# Side chains at a nanobody interface with MoaD

The target was the molybdopterin synthase subunit MoaD.

Target sequence: MPITVRVPNILRQYTDDRASVPAEGKTVAEVIAHLEENHPGISQRILDENGSMRRYVNIYVNDNDVRFKENLHTAVPDGAEVSILPGVAGAVVEPSVQEDLSQLRTSAAGAQLGRQRSHRAR

Starting nanobody, numbered sequentially along the chain, as is the target: QVQLQESGGGLVQPGGSLRLSCAASHFTFIVFPMSWVRQAPGEGREWVSTIRGFTDTTYYADSVKGRFTIARDNVKNTLYLLMDSLKSDDTAVYYCARDRLGGGSRTRWGQGTQVTVSS

Folding the sequences together gives this model.
Amino acid sequence: MPITVRVPNILRQYTDDRASVPAEGKTVAEVIAHLEENHPGISQRILDENGSMRRYVNIYVNDNDVRFKENLHTAVPDGAEVSILPGVAGAVVEPSVQEDLSQLRTSAAGAQLGRQRSHRAR
Amino acid sequence: QVQLQESGGGLVQPGGSLRLSCAASHFTFIVFPMSWVRQAPGEGREWVSTIRGFTDTTYYADSVKGRFTIARDNVKNTLYLLMDSLKSDDTAVYYCARDRLGGGSRTRWGQGTQVTVSS
């Protein structure tokens, strides 16, 4: 059965304004990884630079606060409800000037032959 | 602090095989996409392959499709690149890379491991 993730108002910009979205995963970390794959950017509001839960974010698996369990390693039963509660850090960390690997990836639809502003031939 | 340590490089003959490993620590491995990127002498970096953390979806540059296989072991926190049918054009330093999570994280790089395919 799919997992239901309850999304707080401040994160709904990443879910097309939906209050809940489906996800998969056997642990909280897996659920967040799946959320990020389908809702790019959402994990930076939940996780810090090292992929740990941000101090002001609360996550529940059904009625259980994961901070009193195994944090991101907490098991998520089939059909569980994962609730993410507000406490977001507020400001987005300043973007790094480091090379972005997505800009190096060769797209199947068009060669990325040194284009500066686009990864795709369009 | 994030640690990525590559190993498994070396000298091989054309047609040979190598397996590269990248031991990862000090971050939650499964949430990050992981990549291999290579750099030949005097050239820019060339993306080789990427694997997602959860779905294990893999992506390959056209130059390596069918010859290279990316894999990850989320229990051992290790990224792999299995390289078969090696060619002289594959000679490069191969870097393990932790991809970004949106705008809040940075790409993190290993030190690289040298692969040399003598023609």

All structures here were computed, so every effect on binding is a prediction and not a measurement.

## CDR3 and CDR1 beside target residues 41 to 51

The first variant replaced a glycine in the binder's CDR3, G102L, and was predicted to diminish binding sharply relative to the starting design, which served as the template. G102 had only grazed target E36, G41 and Q44. With leucine there, the complex could not be modelled reliably. A nonpolar side chain may have suited this polar patch poorly, but there were no dependable contacts to confirm that.

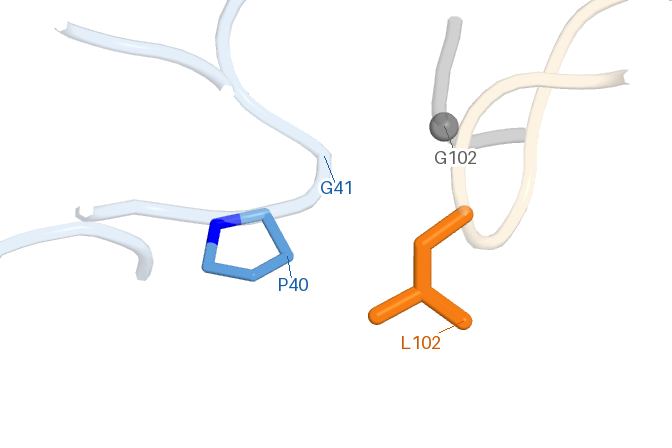
G102L near target P40 and G41, with the old side chain in gray, the new one in orange and target residues in blue. Throughout, dashed lines are the polar contacts of just the one model drawn; the text follows the consensus of the predictions, so the two can differ.

With F32L in CDR1, predicted binding was far weaker. Binder F32 had rested against target N50 and G51, whereas the leucine variant found no well-defined placement. Glycine leaves its backbone exposed, and a flat ring probably covered that surface better than a branched side chain could.

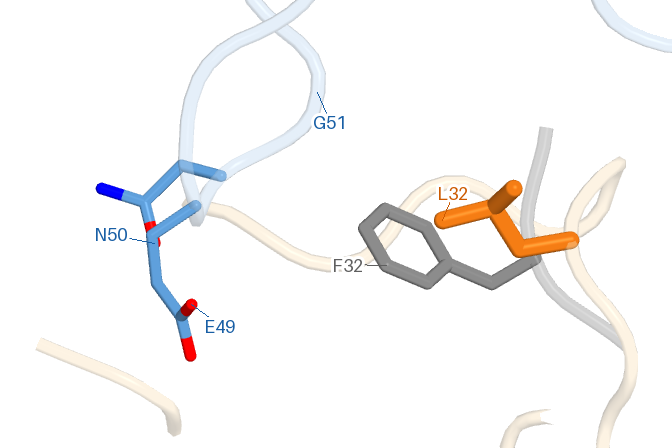
F32L beside target E49, N50 and G51, with the variant laid onto the template's pose.

G102F was predicted to impair binding severely. The glycine's light contacts again gave way to an uncertain binding mode, so an aromatic hydrocarbon served no better here than an aliphatic one. The starting design remained the template.

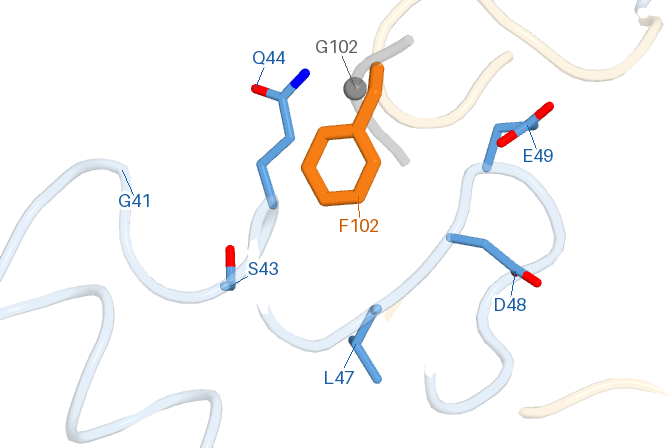
G102F among target G41, S43, Q44, L47, D48 and E49.

Pairing T28L in CDR1 with R100Y in CDR3 reduced predicted binding. Binder L28 kept the backbone hydrogen bond to target N50 and packed against A29, G51 and L72, but lost the threonine's hydrogen bond to the G51 backbone. Binder Y100 lay against target E99, giving up the arginine's salt bridge to D100. The nanobody also shifted, and its R45 lost a salt bridge to target E99. The added packing apparently did not repay the lost polar contacts, although the cost could not be assigned to either replacement. Neither was kept.

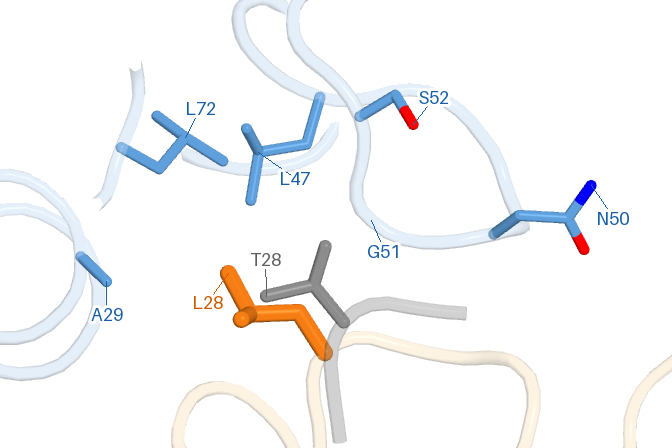
T28L with target A29, L47, N50, G51, S52 and L72.

A variant combining I30V, G102Y and G103R was predicted to boost binding, and it became the template. In a shifted pose, binder Y102 packed against target Q44 and hydrogen-bonded to R54 and the backbone of E49. Binder V30 touched target A29 where isoleucine had touched E30, and binder R103 had no lasting partner. Elsewhere, binder G53 and R98 gained hydrogen bonds to target E37 and N50, respectively, while the salt bridge of binder R45 and a backbone hydrogen bond from binder G104 to target Q44 disappeared.

Tyrosine differs from phenylalanine only by a hydroxyl, which plausibly let the ring settle among polar neighbours. Since G102Y was never tried alone, however, the other replacements may have contributed, for example by reshaping the loop.

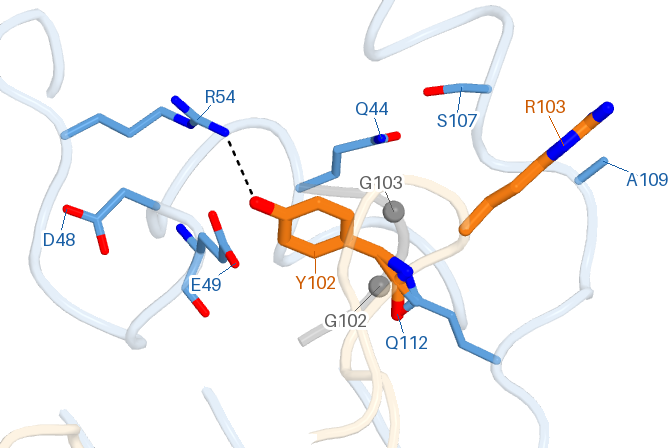
G102Y and G103R with target Q44, D48, E49, R54, S107, A109 and Q112.

## CDR1 and CDR2 along target residues 29 to 37

Predicted binding was essentially unchanged by V30L together with Y59D. The longer binder L30 reached target E30 as well as A29, while binder position 59 made no stable contact as either residue. New polar contacts appeared elsewhere, including the salt bridge from binder R45 to target E99, but the extra contacts brought no net advantage. The template stayed as it was.

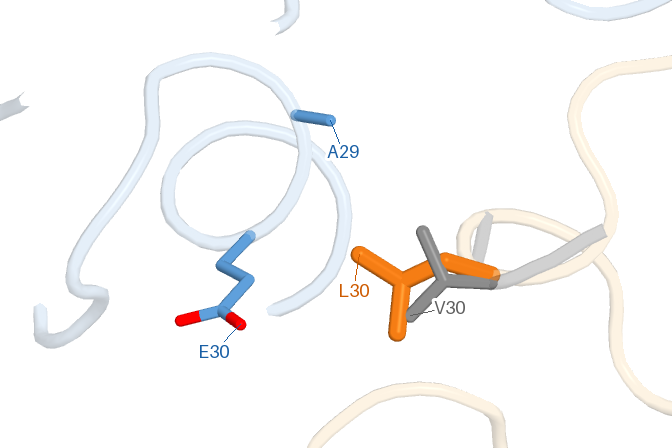
V30L beside target A29 and E30, with the template laid onto the variant's pose.

R52Y in CDR2 left predicted binding about the same and was not carried forward. Binder R52 had leaned on target E37 and hydrogen-bonded to its backbone. Tyrosine retained only the packing, in a shifted pose, which suggested that a positive charge was dispensable here despite the neighbouring glutamate.

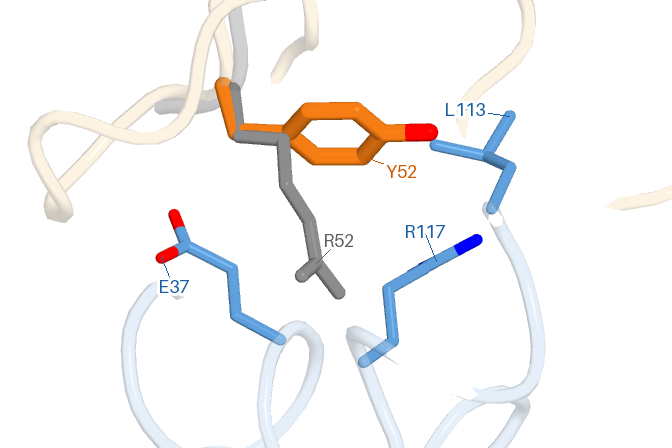
R52Y with target E37, L113 and R117, with the template superposed on the variant's pose.

The binder replacements T55N and L101N made no appreciable difference to predicted binding. T55 had packed against target E37 and hydrogen-bonded to it, whereas N55 scarcely reached it. Binder L101 had lain against target S43 and L47, whereas N101 only brushed E36. As the pose moved, binder R52 formed a salt bridge with target E37, and binder Y102 lost its hydrogen bond to target R54 but gained one to the D48 backbone. These gains may have offset the losses. The template was retained.

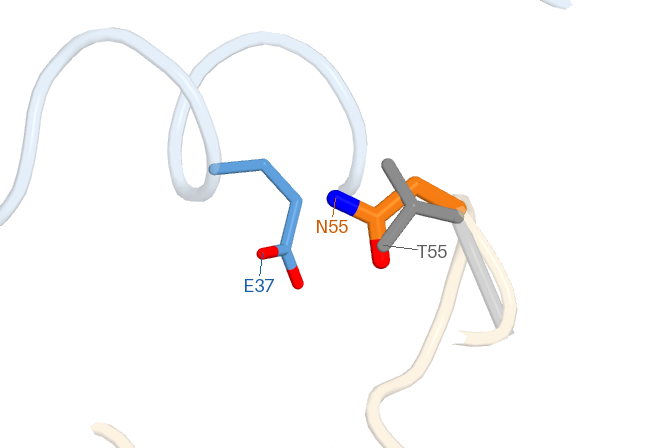
T55N beside target E37, with the template laid onto the variant's pose.

## The CDR1 ring and the margins of CDR2 and CDR3

F32L, now made in the template carrying Y102, greatly reduced predicted binding and was set aside. Binder F32 had still covered target N50 and G51, and without it no dependable complex emerged. The contacts added in CDR3 evidently could not stand in for this ring.

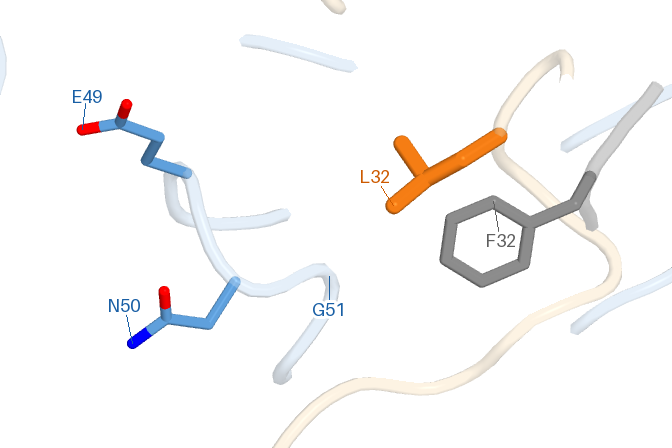
F32L next to target E49, N50 and G51.

Y59N alone was predicted to improve binding, and this variant became the template. Neither tyrosine nor asparagine at this CDR2 position held a steady contact with the target. The gain therefore belonged to a single replacement, but the contacts did not explain it.

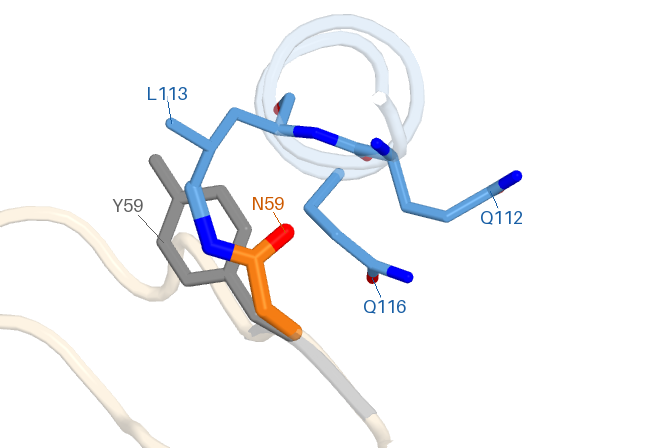
Y59N with target Q112, L113 and Q116, with the previous template laid onto the new pose.

Together, R52H, R100L and R106I made predicted binding much weaker. In the template, binder R52 had packed against target E37, binder R100 had hydrogen-bonded to target S96, and binder R106 had formed a salt bridge with target E49 while touching V97. The variant could not be placed with any certainty and was dropped. Removing so much positive charge near an acidic surface was a plausible cause. The earlier tolerance of R52Y pointed toward the CDR3 arginines, although histidine need not behave like tyrosine.

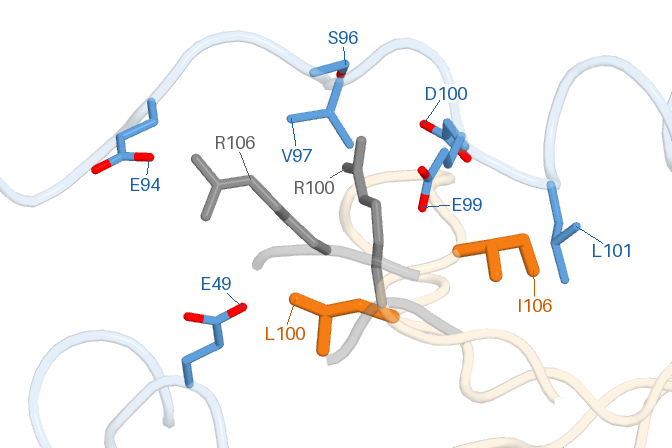
R100L and R106I with target E49, E94, S96, V97, E99, D100 and L101, with the variant laid onto the template's pose.

In the template carrying N59, F32L was again predicted to diminish binding drastically. Losing the ring's contact with target N50 and G51 once more left the nanobody without a settled position. The same result in three backgrounds suggested that this site needed the ring's shape or area, and that hydrophobicity alone was insufficient.

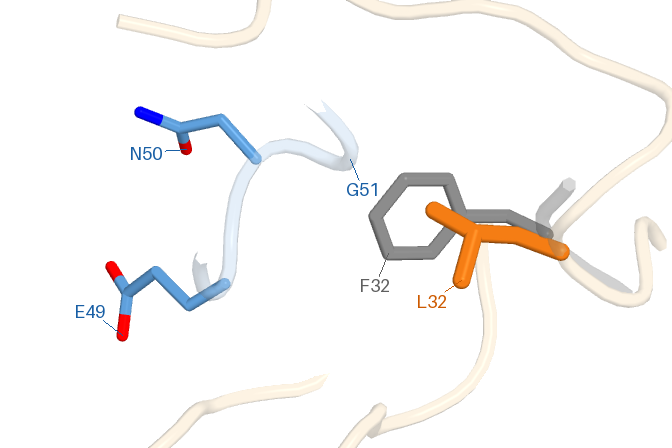
F32L at the target loop formed by E49, N50 and G51.

## Side chains flanking the main contacts

S35W with T58E was predicted to impair binding heavily, and both were discarded. Binder S35 had only skimmed target L101 and R105, and the tryptophan packed against that leucine. Binder position 58 had no consistent contact before or after. The pose shifted, and binder Y102 lost its packing against target S43. The bulky indole may have displaced the nanobody, but an effect of the added negative charge could not be excluded.

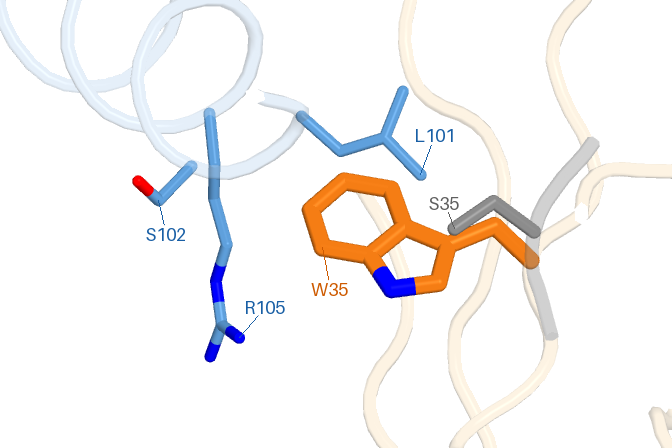
S35W near target L101, S102 and R105.

With V31L and S105R, predicted binding was greatly reduced, so the template was kept. Binder V31 had fitted against target A33 and L47, and leucine additionally reached A29, I32 and G51. Binder S105 had hardly met target V97, whereas the arginine formed a salt bridge with target E94 but also approached the positive charge of target R54. In the shifted pose, binder G53 lost its hydrogen bond to target E37, and binder F54 lost contact with target A33. Crowding by the leucine, charge repulsion or both could have been responsible.

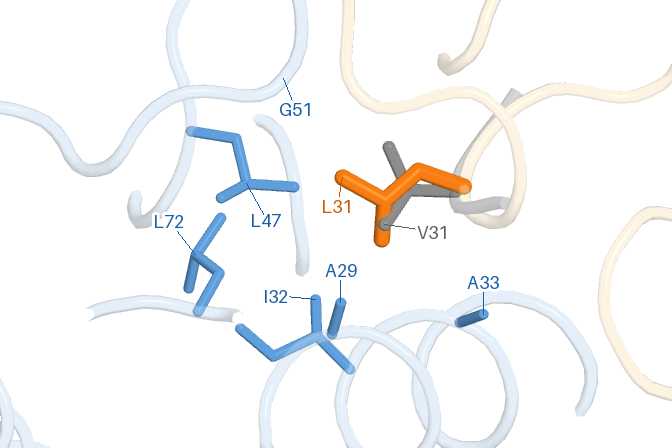
V31L among target A29, I32, A33, L47, G51 and L72.

Predicted binding was improved by D56G combined with N59D, and both CDR2 replacements were kept. Neither position engaged the target steadily before or after, so direct contacts offered no explanation. Glycine might have eased the loop's conformation, but the two effects were not separated.

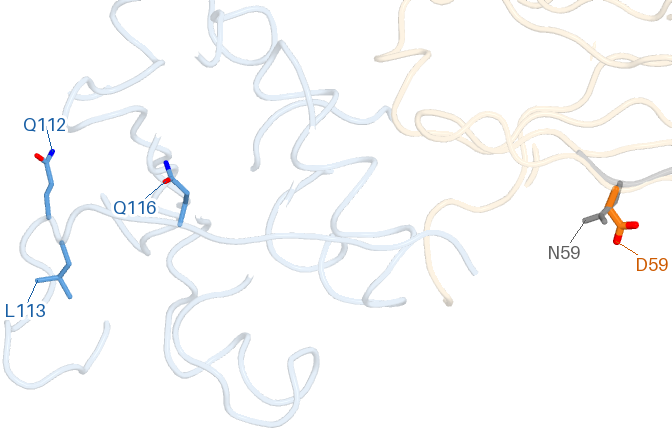
N59D with target Q112, L113 and Q116, with the previous template laid onto the new pose.

## The interface as a whole

That variant was the best overall, with far stronger predicted binding than the starting design. It differed from the start by I30V, D56G, Y59D, G102Y and G103R.

Final sequence: QVQLQESGGGLVQPGGSLRLSCAASHFTFVVFPMSWVRQAPGEGREWVSTIRGFTGTTDYADSVKGRFTIARDNVKNTLYLLMDSLKSDDTAVYYCARDRLYRGSRTRWGQGTQVTVSS

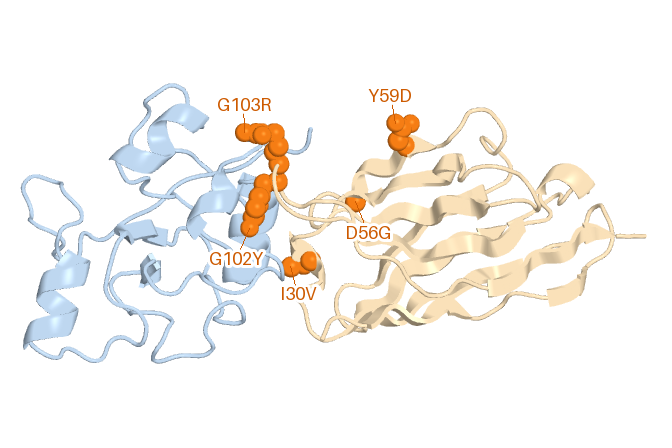
The final complex, with the target in pale blue, the binder in pale orange and the side chains that differ from the start as orange spheres.

The predictions favored a binder that held the target's E49 to G51 loop with both rings and polar groups. Binder F27 and F32 supplied the rings, T28 and R98 the hydrogen bonds, and R106 a positive charge for target E49. Beside them, the favored residue at binder position 102 was tyrosine, introduced along with V30 and R103. In the final model it packed against target S43 and Q44 and hydrogen-bonded to R54 and the L47 backbone.

Along the target helix bearing A29 and A33, the best model used compact valines at binder positions 30 and 31 and the broad ring of F54, which was never varied. Binder residues 52 to 55 gathered around target E37, with some latitude in the side chains at 52 and 55. Away from direct contact, the predictions preferred asparagine to tyrosine at binder position 59, and preferred D59 paired with G56 still more.

The clearest things to avoid in the binder were leucine at position 32 and a lone replacement of G102 by leucine or phenylalanine. On the less certain evidence of combined replacements, the predictions also disfavored removing the T28 hydroxyl or the arginines at 100 and 106, adding bulk at 31 or 35, and bringing a positive charge close to target R54.